Designing a nanobody against a TfoX N-terminal domain-containing protein

The target, a TfoX N-terminal domain-containing protein from Micromonosporaceae, possibly one domain of it: MPSRKVSTPQWEQLLAAVQDLHPEVTSGAMFGMPCAKAGGKAFMGSFDGGAVFKLDEPTRGQALSLAGSELFDPSGGRPMREWIVVGVHHQDRWITFAQAALDKVRPA

The starting nanobody, numbered sequentially along the chain: EVQLVESGGGLVQTGDSLRLSCAASGSTGTLQLEAWFRQAPGKQRELVARVDIEDTIKYADFAKVRFTISRDTAKQTVYLQMSSLRPEDTAVYYCAVAYSASVYWGQGTQVTVSS

Backbone model:
Amino acid sequence: MPSRKVSTPQWEQLLAAVQDLHPEVTSGAMFGMPCAKAGGKAFMGSFDGGAVFKLDEPTRGQALSLAGSELFDPSGGRPMREWIVVGVHHQDRWITFAQAALDKVRPA
Amino acid sequence: EVQLVESGGGLVQTGDSLRLSCAASGSTGTLQLEAWFRQAPGKQRELVARVDIEDTIKYADFAKVRFTISRDTAKQTVYLQMSSLRPEDTAVYYCAVAYSASVYWGQGTQVTVSS
Repeated sequence: MPSRKVSTPQWEQLLAAVQDLHPEVTSGAMFGMPCAKAGGKAFMGSFDGGAVFKLDEPTRGQALSLAGSELFDPSGGRPMREWIVVGVHHQDRWITFAQAALDKVRPA
Repeated sequence: EVQLVESGGGLVQTGDSLRLSCAASGSTGTLQLEAWFRQAPGKQRELVARVDIEDTIKYADFAKVRFTISRDTAKQTVYLQMSSLRPEDTAVYYCAVAYSASVYWGQGTQVTVSS
């Protein structure tokens, strides 16, 4: 199967937009997945042609309600409940989820 | 391509109010994010307030009580009403919007608050 943990042009566009708004955001990797970090904590990443976001409610529920969204389960057995994979068909929503995810991991 | 025109900045005294405006042109649909940032000399740019496509508003802690973000979607204009201004609010204020997965910035408008 093709790697599910590769960067895409749409991910790179999102990362650039988020870094433009928030210069403290850095790029990195989480379990081999390209990701964005703030204060050393990953909050979003490139997965399966889409993007994955670490979210609290109510935003987590909003992300899950989008057609094709899934809990992040890279090993196929134990989903990471706070992380929602949102497909590229919903990339117009990605900046909203990215902002919420950044707020979740940013120090108070 | 989106173009932003900011207005409303200036020199005011402590306790005054100002309303900043940011008019967007060149988009044909819903803006994904509308925000105000500020940058004081020698400091990092910081969020003041934002509103997203779901109409969720976020304020920085310093702005929660004294500042109000609003928008007029018919005019594609976002506003920042600033009240009870303090010298610490002195900064260049920037509007930013996200549209079509890109971020666009205004040129900035100076706000200077004298004691």

All structures and binding changes described here are computer predictions, with none measured in the lab.

1. What happens when the binder's glutamine 32 goes to tryptophan in CDR1, with arginine 50 to lysine and aspartate 52 to lysine in CDR2? The variant scores far below the starting design, which is kept. Originally, Gln32 rests against the target's Asp92, Asp52 meets its Thr96, and Arg50 lies along its Gln99 and forms a salt bridge with its Asp103. The variant has no reliable predicted placement, so its contacts cannot be read and no single substitution can be blamed.

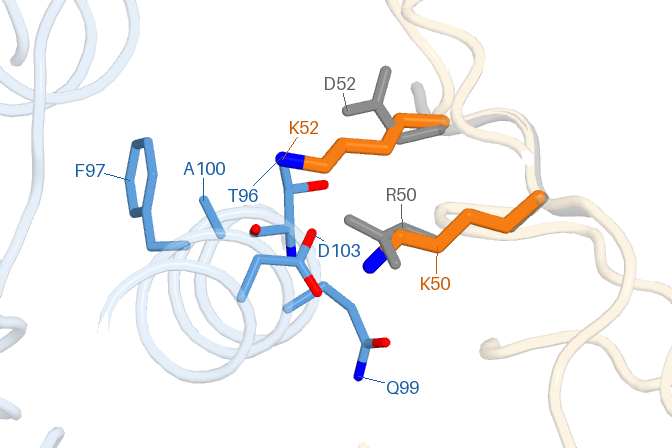
Arginine 50 to lysine and aspartate 52 to lysine, overlaid on the starting pose near the target's Thr96, Gln99 and Asp103, with old side chains gray, new ones orange and target residues blue. These views use one predicted model apiece and draw its polar contacts as dashes; the discussion ignores those that don't recur across predictions.

2. How does the binder fare with isoleucine 53 to aspartate in CDR2, plus tyrosine 99 to valine and alanine 101 to leucine in CDR3? It is predicted to bind better, and all three are carried forward. Ile53 only grazes the target's Arg93 and Thr96, whereas Asp53 forms a salt bridge with the first and a hydrogen bond with the second. Leu101 gives up alanine's backbone hydrogen bond to the target's Gln13 but nestles among Gln10, Gln13, Leu14 and Trp94. Position 99 makes no consistent contact either way. Charge pairing and fuller packing are both plausible contributors, though this step cannot separate them.

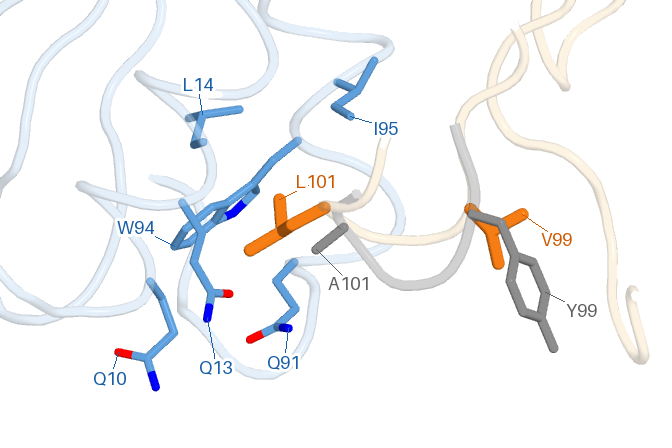
Alanine 101 to leucine and tyrosine 99 to valine, with the target's Gln10, Gln13, Leu14 and Trp94.

3. What does glutamate 54 to leucine do in CDR2? The variant scores level with the best design so far and is not adopted. The binder loses Glu54's salt bridge to the target's Arg93, while Leu54 leans on the target's Thr96 and the binder's Gln32 gains contacts along the same helix. That bridge appears dispensable, perhaps because the binder's Asp53 also pairs with Arg93.

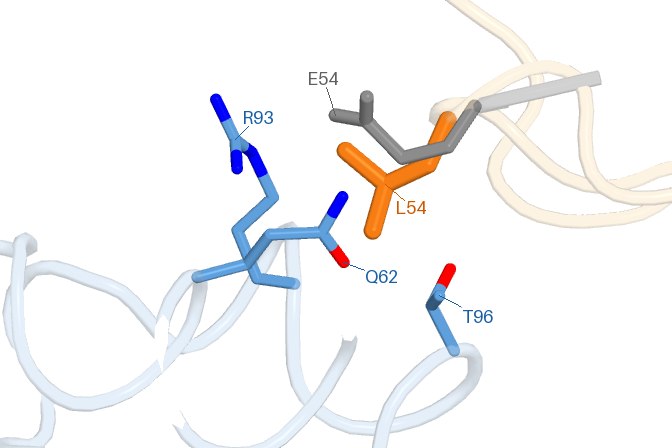
Glutamate 54 to leucine, with the target's Gln62, Arg93 and Thr96.

4. What comes of alanine 96 to leucine, at the base of CDR3? It underperforms heavily in silico, so alanine stays. Leucine turns a faint contact with the target's Leu21 into a full one, and the binder's Leu33 gains contact with the target's Gln99. However, the binder's Asp53 loses both its salt bridge and its hydrogen bond. The extra bulk may shift the nanobody, making one hydrophobic contact at the expense of polar ones elsewhere.

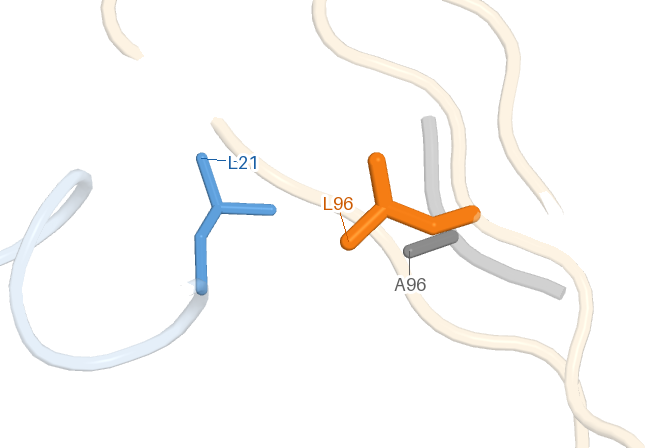
Alanine 96 to leucine, beside the target's Leu21.

5. What is the effect of arginine 50 to asparagine in CDR2? Predicted binding is worse, and arginine is retained. The short, neutral asparagine hardly reaches the target's Gln99 and makes no salt bridge with its Asp103. Elsewhere, a few contacts are gained and others lost, including that of the binder's Leu33 with the target's Leu21. Arginine's reach and positive charge probably both matter here.

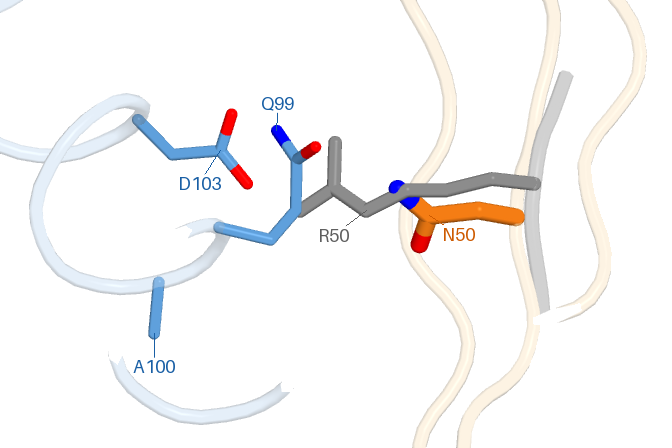
Arginine 50 to asparagine, with the target's Gln99, Ala100 and Asp103.

6. How about valine 103 to tyrosine in CDR3? This scores far below the best design so far and is dropped. Valine sits against the target's Ala17 and Leu21. Tyrosine keeps Ala17 but trades Leu21 for contact and a hydrogen bond with Asp20, which also gains a salt bridge from the binder's Arg45. Meanwhile, the binder's Gln32, Asp52 and Asp53 lose contacts with the target's helix spanning Asp92 to Thr96. A compact hydrophobic side chain seems to seat the binder better than a large ring.

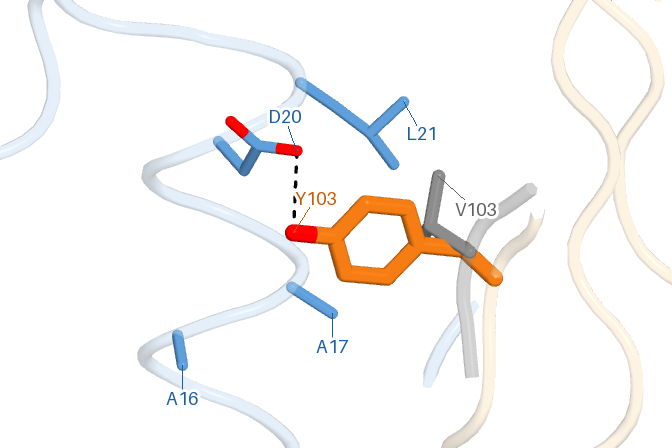
Valine 103 to tyrosine, with the target's Ala17, Asp20 and Leu21.

7. What follows from glutamine 32 to asparagine in CDR1? The variant outperforms the best design so far in silico and takes its place. Asparagine keeps the contact with the target's Asp92 and adds a hydrogen bond to its backbone. The binder's Ser100 now also touches Asp92, and its Asp53 settles against the target's Arg93. Being one carbon shorter likely puts the amide at a better distance from the target's main chain.

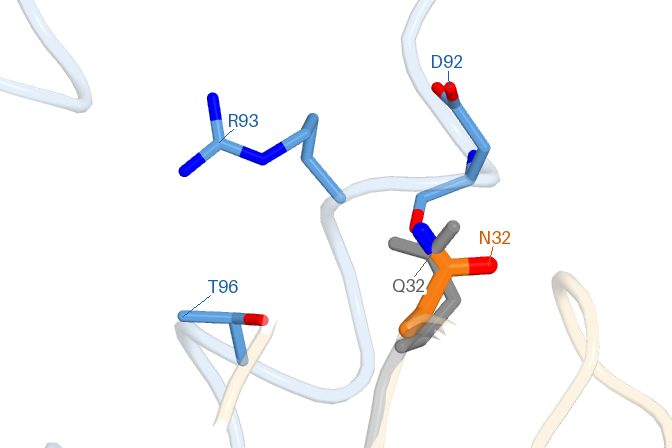
Glutamine 32 to asparagine, with the target's Asp92, Arg93 and Thr96.

8. Where do glutamate 54 to glutamine and lysine 58 to isoleucine in CDR2, with alanine 96 to methionine in CDR3, leave the binder? It is predicted to bind worse, and none is kept. Gln54 still touches the target's Arg93 but loses the salt bridge and the contact with Gln62. Ile58 only skims the target's Asp103, which lysine lay against. Met96 reaches the target's Leu21, while the binder's Leu33 loses Leu21 and Ile95 and its Asn32 loses the backbone hydrogen bond. Crowding at position 96 would echo step 4, but it is not isolated here.

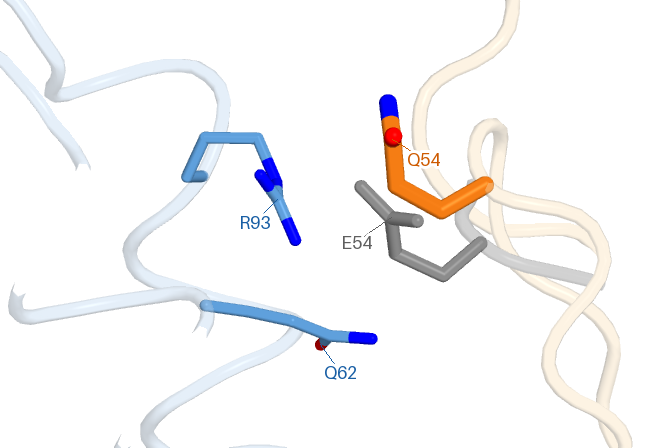
Glutamate 54 to glutamine, with the target's Gln62 and Arg93.

9. What if leucine 33 goes to tyrosine in CDR1, arginine 50 to histidine in CDR2 and serine 100 to glutamate in CDR3? The combination underperforms in silico and is set aside. Tyr33 keeps leucine's contacts with the target's Leu21, Ile95 and Gln99 and adds a hydrogen bond to Gln99, while Glu100 adds one to the target's Gln91. Against this, His50 lacks the salt bridge to the target's Asp103, and the binder's Asn32 and Asp53 lose their hydrogen bonds. The missing bridge fits step 5, though any of the substitutions could contribute.

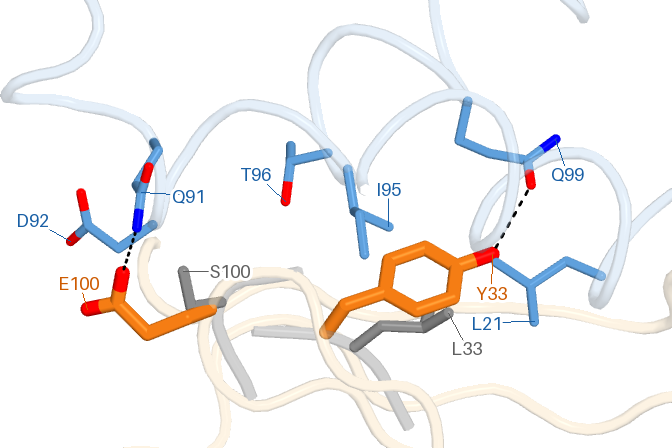
Leucine 33 to tyrosine and serine 100 to glutamate, with the target's Leu21, Gln91, Asp92, Ile95 and Gln99.

10. What results from leucine 33 to tyrosine alongside arginine 50 to lysine and alanine 96 to lysine? Predicted binding is much worse, and the best design so far stands. Tyr33 and Lys50 both hydrogen-bond to the target's Gln99, and Lys50 preserves the bridge to its Asp103. Lys96 reaches the target's Leu21 and forms a salt bridge and a hydrogen bond with its Asp20. The binder's Asn32, Phe37 and Asp53 lose contacts, but the size of the drop is hard to explain from these. Position 96 is again enlarged, which makes it a suspect.

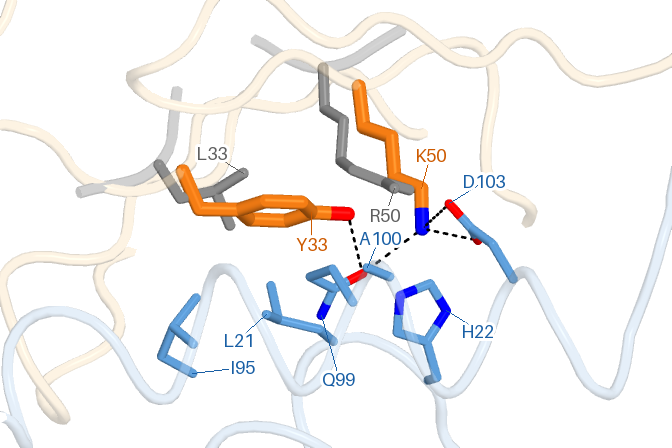
Leucine 33 to tyrosine and arginine 50 to lysine, with the target's Leu21, Ile95, Gln99 and Asp103.

11. How do glutamate 54 to leucine and threonine 56 to isoleucine in CDR2 work with serine 100 to asparagine in CDR3? Together they score about the same as the best design so far, and are not carried forward. Leu54 exchanges the target's Arg93 for Thr96 while staying against Gln62. Ile56 brushes the target's Thr59 and Gln62, where threonine had no lasting contact. Asn100 remains on the target's Asp92 and adds a hydrogen bond to Gln91. These positions look tolerant, although opposing effects could cancel.

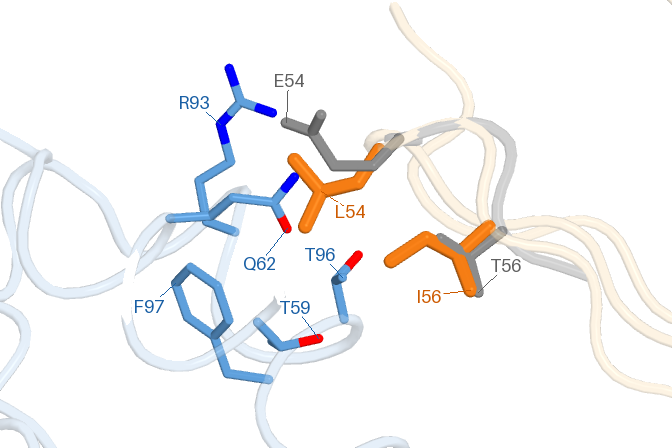
Glutamate 54 to leucine and threonine 56 to isoleucine, with the target's Thr59, Gln62, Arg93 and Thr96.

12. What does the binder make of lysine 58 to tryptophan in CDR2? It scores far below the best design so far, so lysine remains. Tryptophan keeps the contact with the target's Asp103 and even adds a hydrogen bond. Yet the binder's Asp53 loses its salt bridge and packing with the target's Arg93, and its Glu54 leaves the target's Gln62. The rigid ring may displace CDR2, and it also removes a positive charge beside an acidic residue.

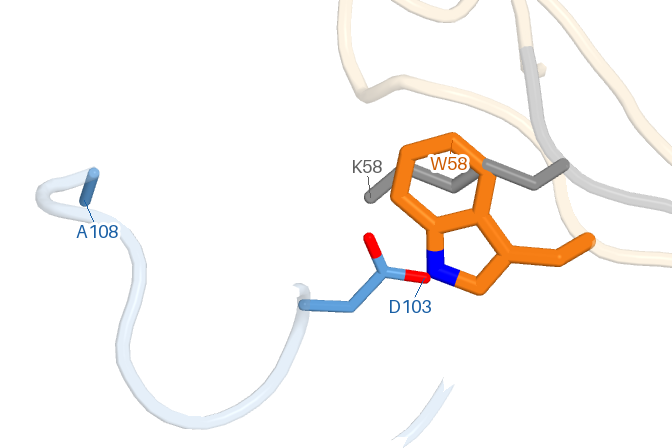
Lysine 58 to tryptophan, with the target's Asp103 and Ala108.

13. And aspartate 52 to tryptophan, in the same loop? The variant is predicted to bind worse and is discarded. Tryptophan touches the target's Thr96 just as aspartate does, finding no new partner. The binder's neighboring Asp53 loses its hydrogen bond to Thr96 and its packing against the target's Arg93, and its Asn32 loses packing against the target's Asp92. There is probably too little room for a large side chain.

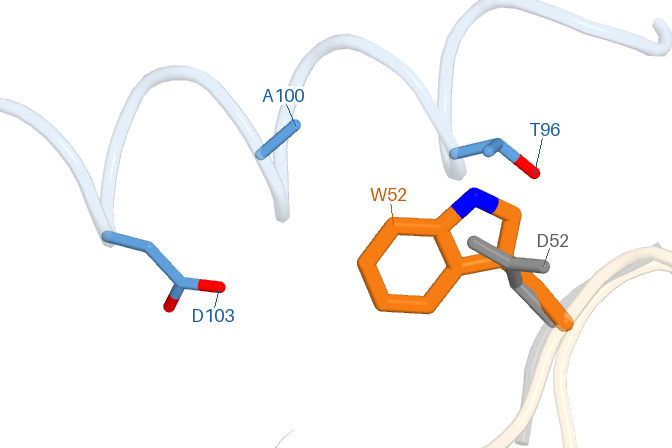
Aspartate 52 to tryptophan, with the target's Thr96, Ala100 and Asp103.

14. What changes with leucine 101 to threonine in CDR3? The variant performs about equally in silico, and leucine is kept. Threonine lets go of the target's Gln10 and Gln91 but still meets Gln13, Leu14 and Trp94, and it hydrogen-bonds to Gln13. The polar bond may offset the smaller contact area, suggesting that this site accepts either chemistry.

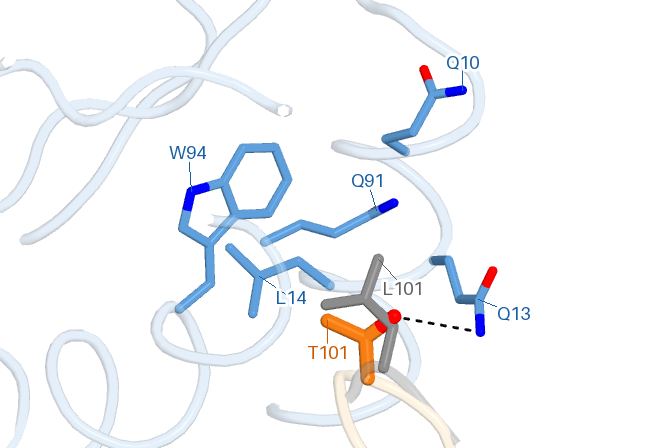
Leucine 101 to threonine, with the target's Gln10, Gln13, Leu14, Gln91 and Trp94.

15. How does arginine 50 to asparagine fare now that the binder carries Asn32? It again scores below the best design so far, which is unchanged. This time asparagine does lie against the target's Gln99, but the bridge to Asp103 is still absent. The binder's Leu33 again loses the target's Leu21, and its Asp53 and Glu54 lose packing against the target's Arg93. Touching Gln99 is apparently no substitute for arginine's charge and reach.

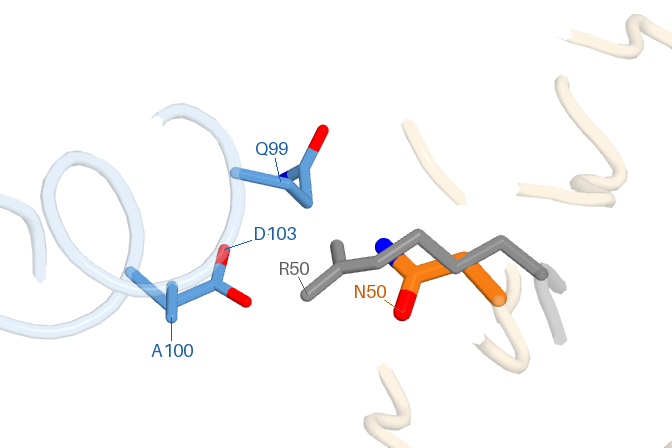
Arginine 50 to asparagine in the Asn32 design, with the target's Gln99, Ala100 and Asp103.

16. What about serine 100 to isoleucine in CDR3? Predicted binding is essentially unchanged, and serine stays. Isoleucine adds the target's Gln91 to serine's contact with Asp92, and the binder's Leu101 picks up the target's Ile95. In return, the binder's Asn32, Asp53 and Glu54 each give up some packing. The gains and losses seem to balance.

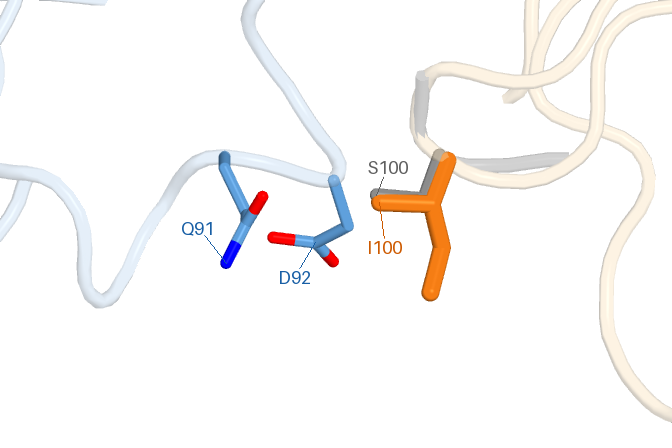
Serine 100 to isoleucine, with the target's Gln91 and Asp92.

17. What happens with asparagine 32 to leucine in CDR1? The variant underperforms by a wide margin in silico, so asparagine is retained. Leucine is similar in size and still touches the target's Asp92, but its side chain cannot hydrogen-bond to the backbone. The binder's Asp53 also loses its hold on the target's Arg93 and Thr96. Taken with step 7, this suggests that a well-placed amide helps position both CDR1 and CDR2.

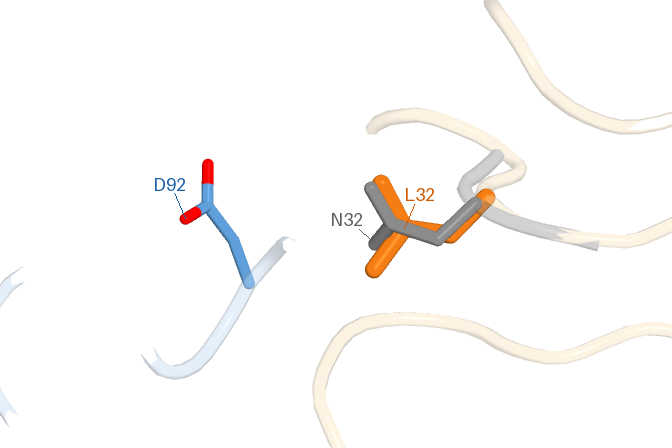
Asparagine 32 to leucine, beside the target's Asp92.

The best design overall comes from step 7. It combines glutamine 32 to asparagine, isoleucine 53 to aspartate, tyrosine 99 to valine and alanine 101 to leucine, and is predicted to bind far better than the start, with a confidently modelled interface.

Its sequence: EVQLVESGGGLVQTGDSLRLSCAASGSTGTLNLEAWFRQAPGKQRELVARVDDEDTIKYADFAKVRFTISRDTAKQTVYLQMSSLRPEDTAVYYCAVAVSLSVYWGQGTQVTVSS

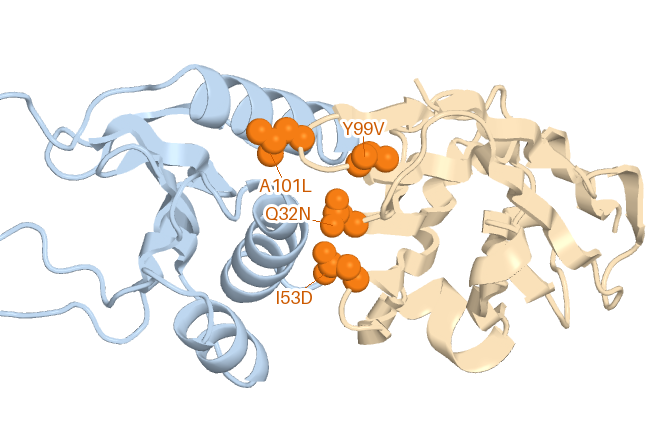
The whole final complex, with the target pale blue, the binder pale orange and the side chains that differ from the start as orange spheres.

Along the target's helix from Gln91 to Asp103, the predictions favor precisely placed polar side chains. The binder's Asn32 bonds to the backbone of Asp92, its Asp53 pairs with Arg93 and Thr96, and its Arg50 bridges to Asp103, with Lys58 alongside. Asn32 and Arg50 are supported by single substitutions. The case for Asp53 is indirect, since it arrived in a group, but its salt bridge disappears in several of the poorest variants.

Around the target's Ala17, Leu21 and Ile95, the predictions favor keeping the hydrophobic surface formed by the binder's Leu33, Phe37, Ala98, Val103 and Trp105. The framework's Arg45 and Trp105 also hydrogen-bond to the target's Asp20, though neither was varied. Leucine or threonine serves at binder position 101, against the target's Leu14 and Trp94, and positions 54 and 100 tolerate a hydrophobic replacement.

The predictions disfavor enlarging the binder's Ala96, placing large aromatic rings at 52, 58 or 103, removing the amide at 32, and putting a short, neutral residue at 50. On this target, a new local contact tends not to pay when it disturbs the polar bonds to Asp92, Arg93 and Thr96.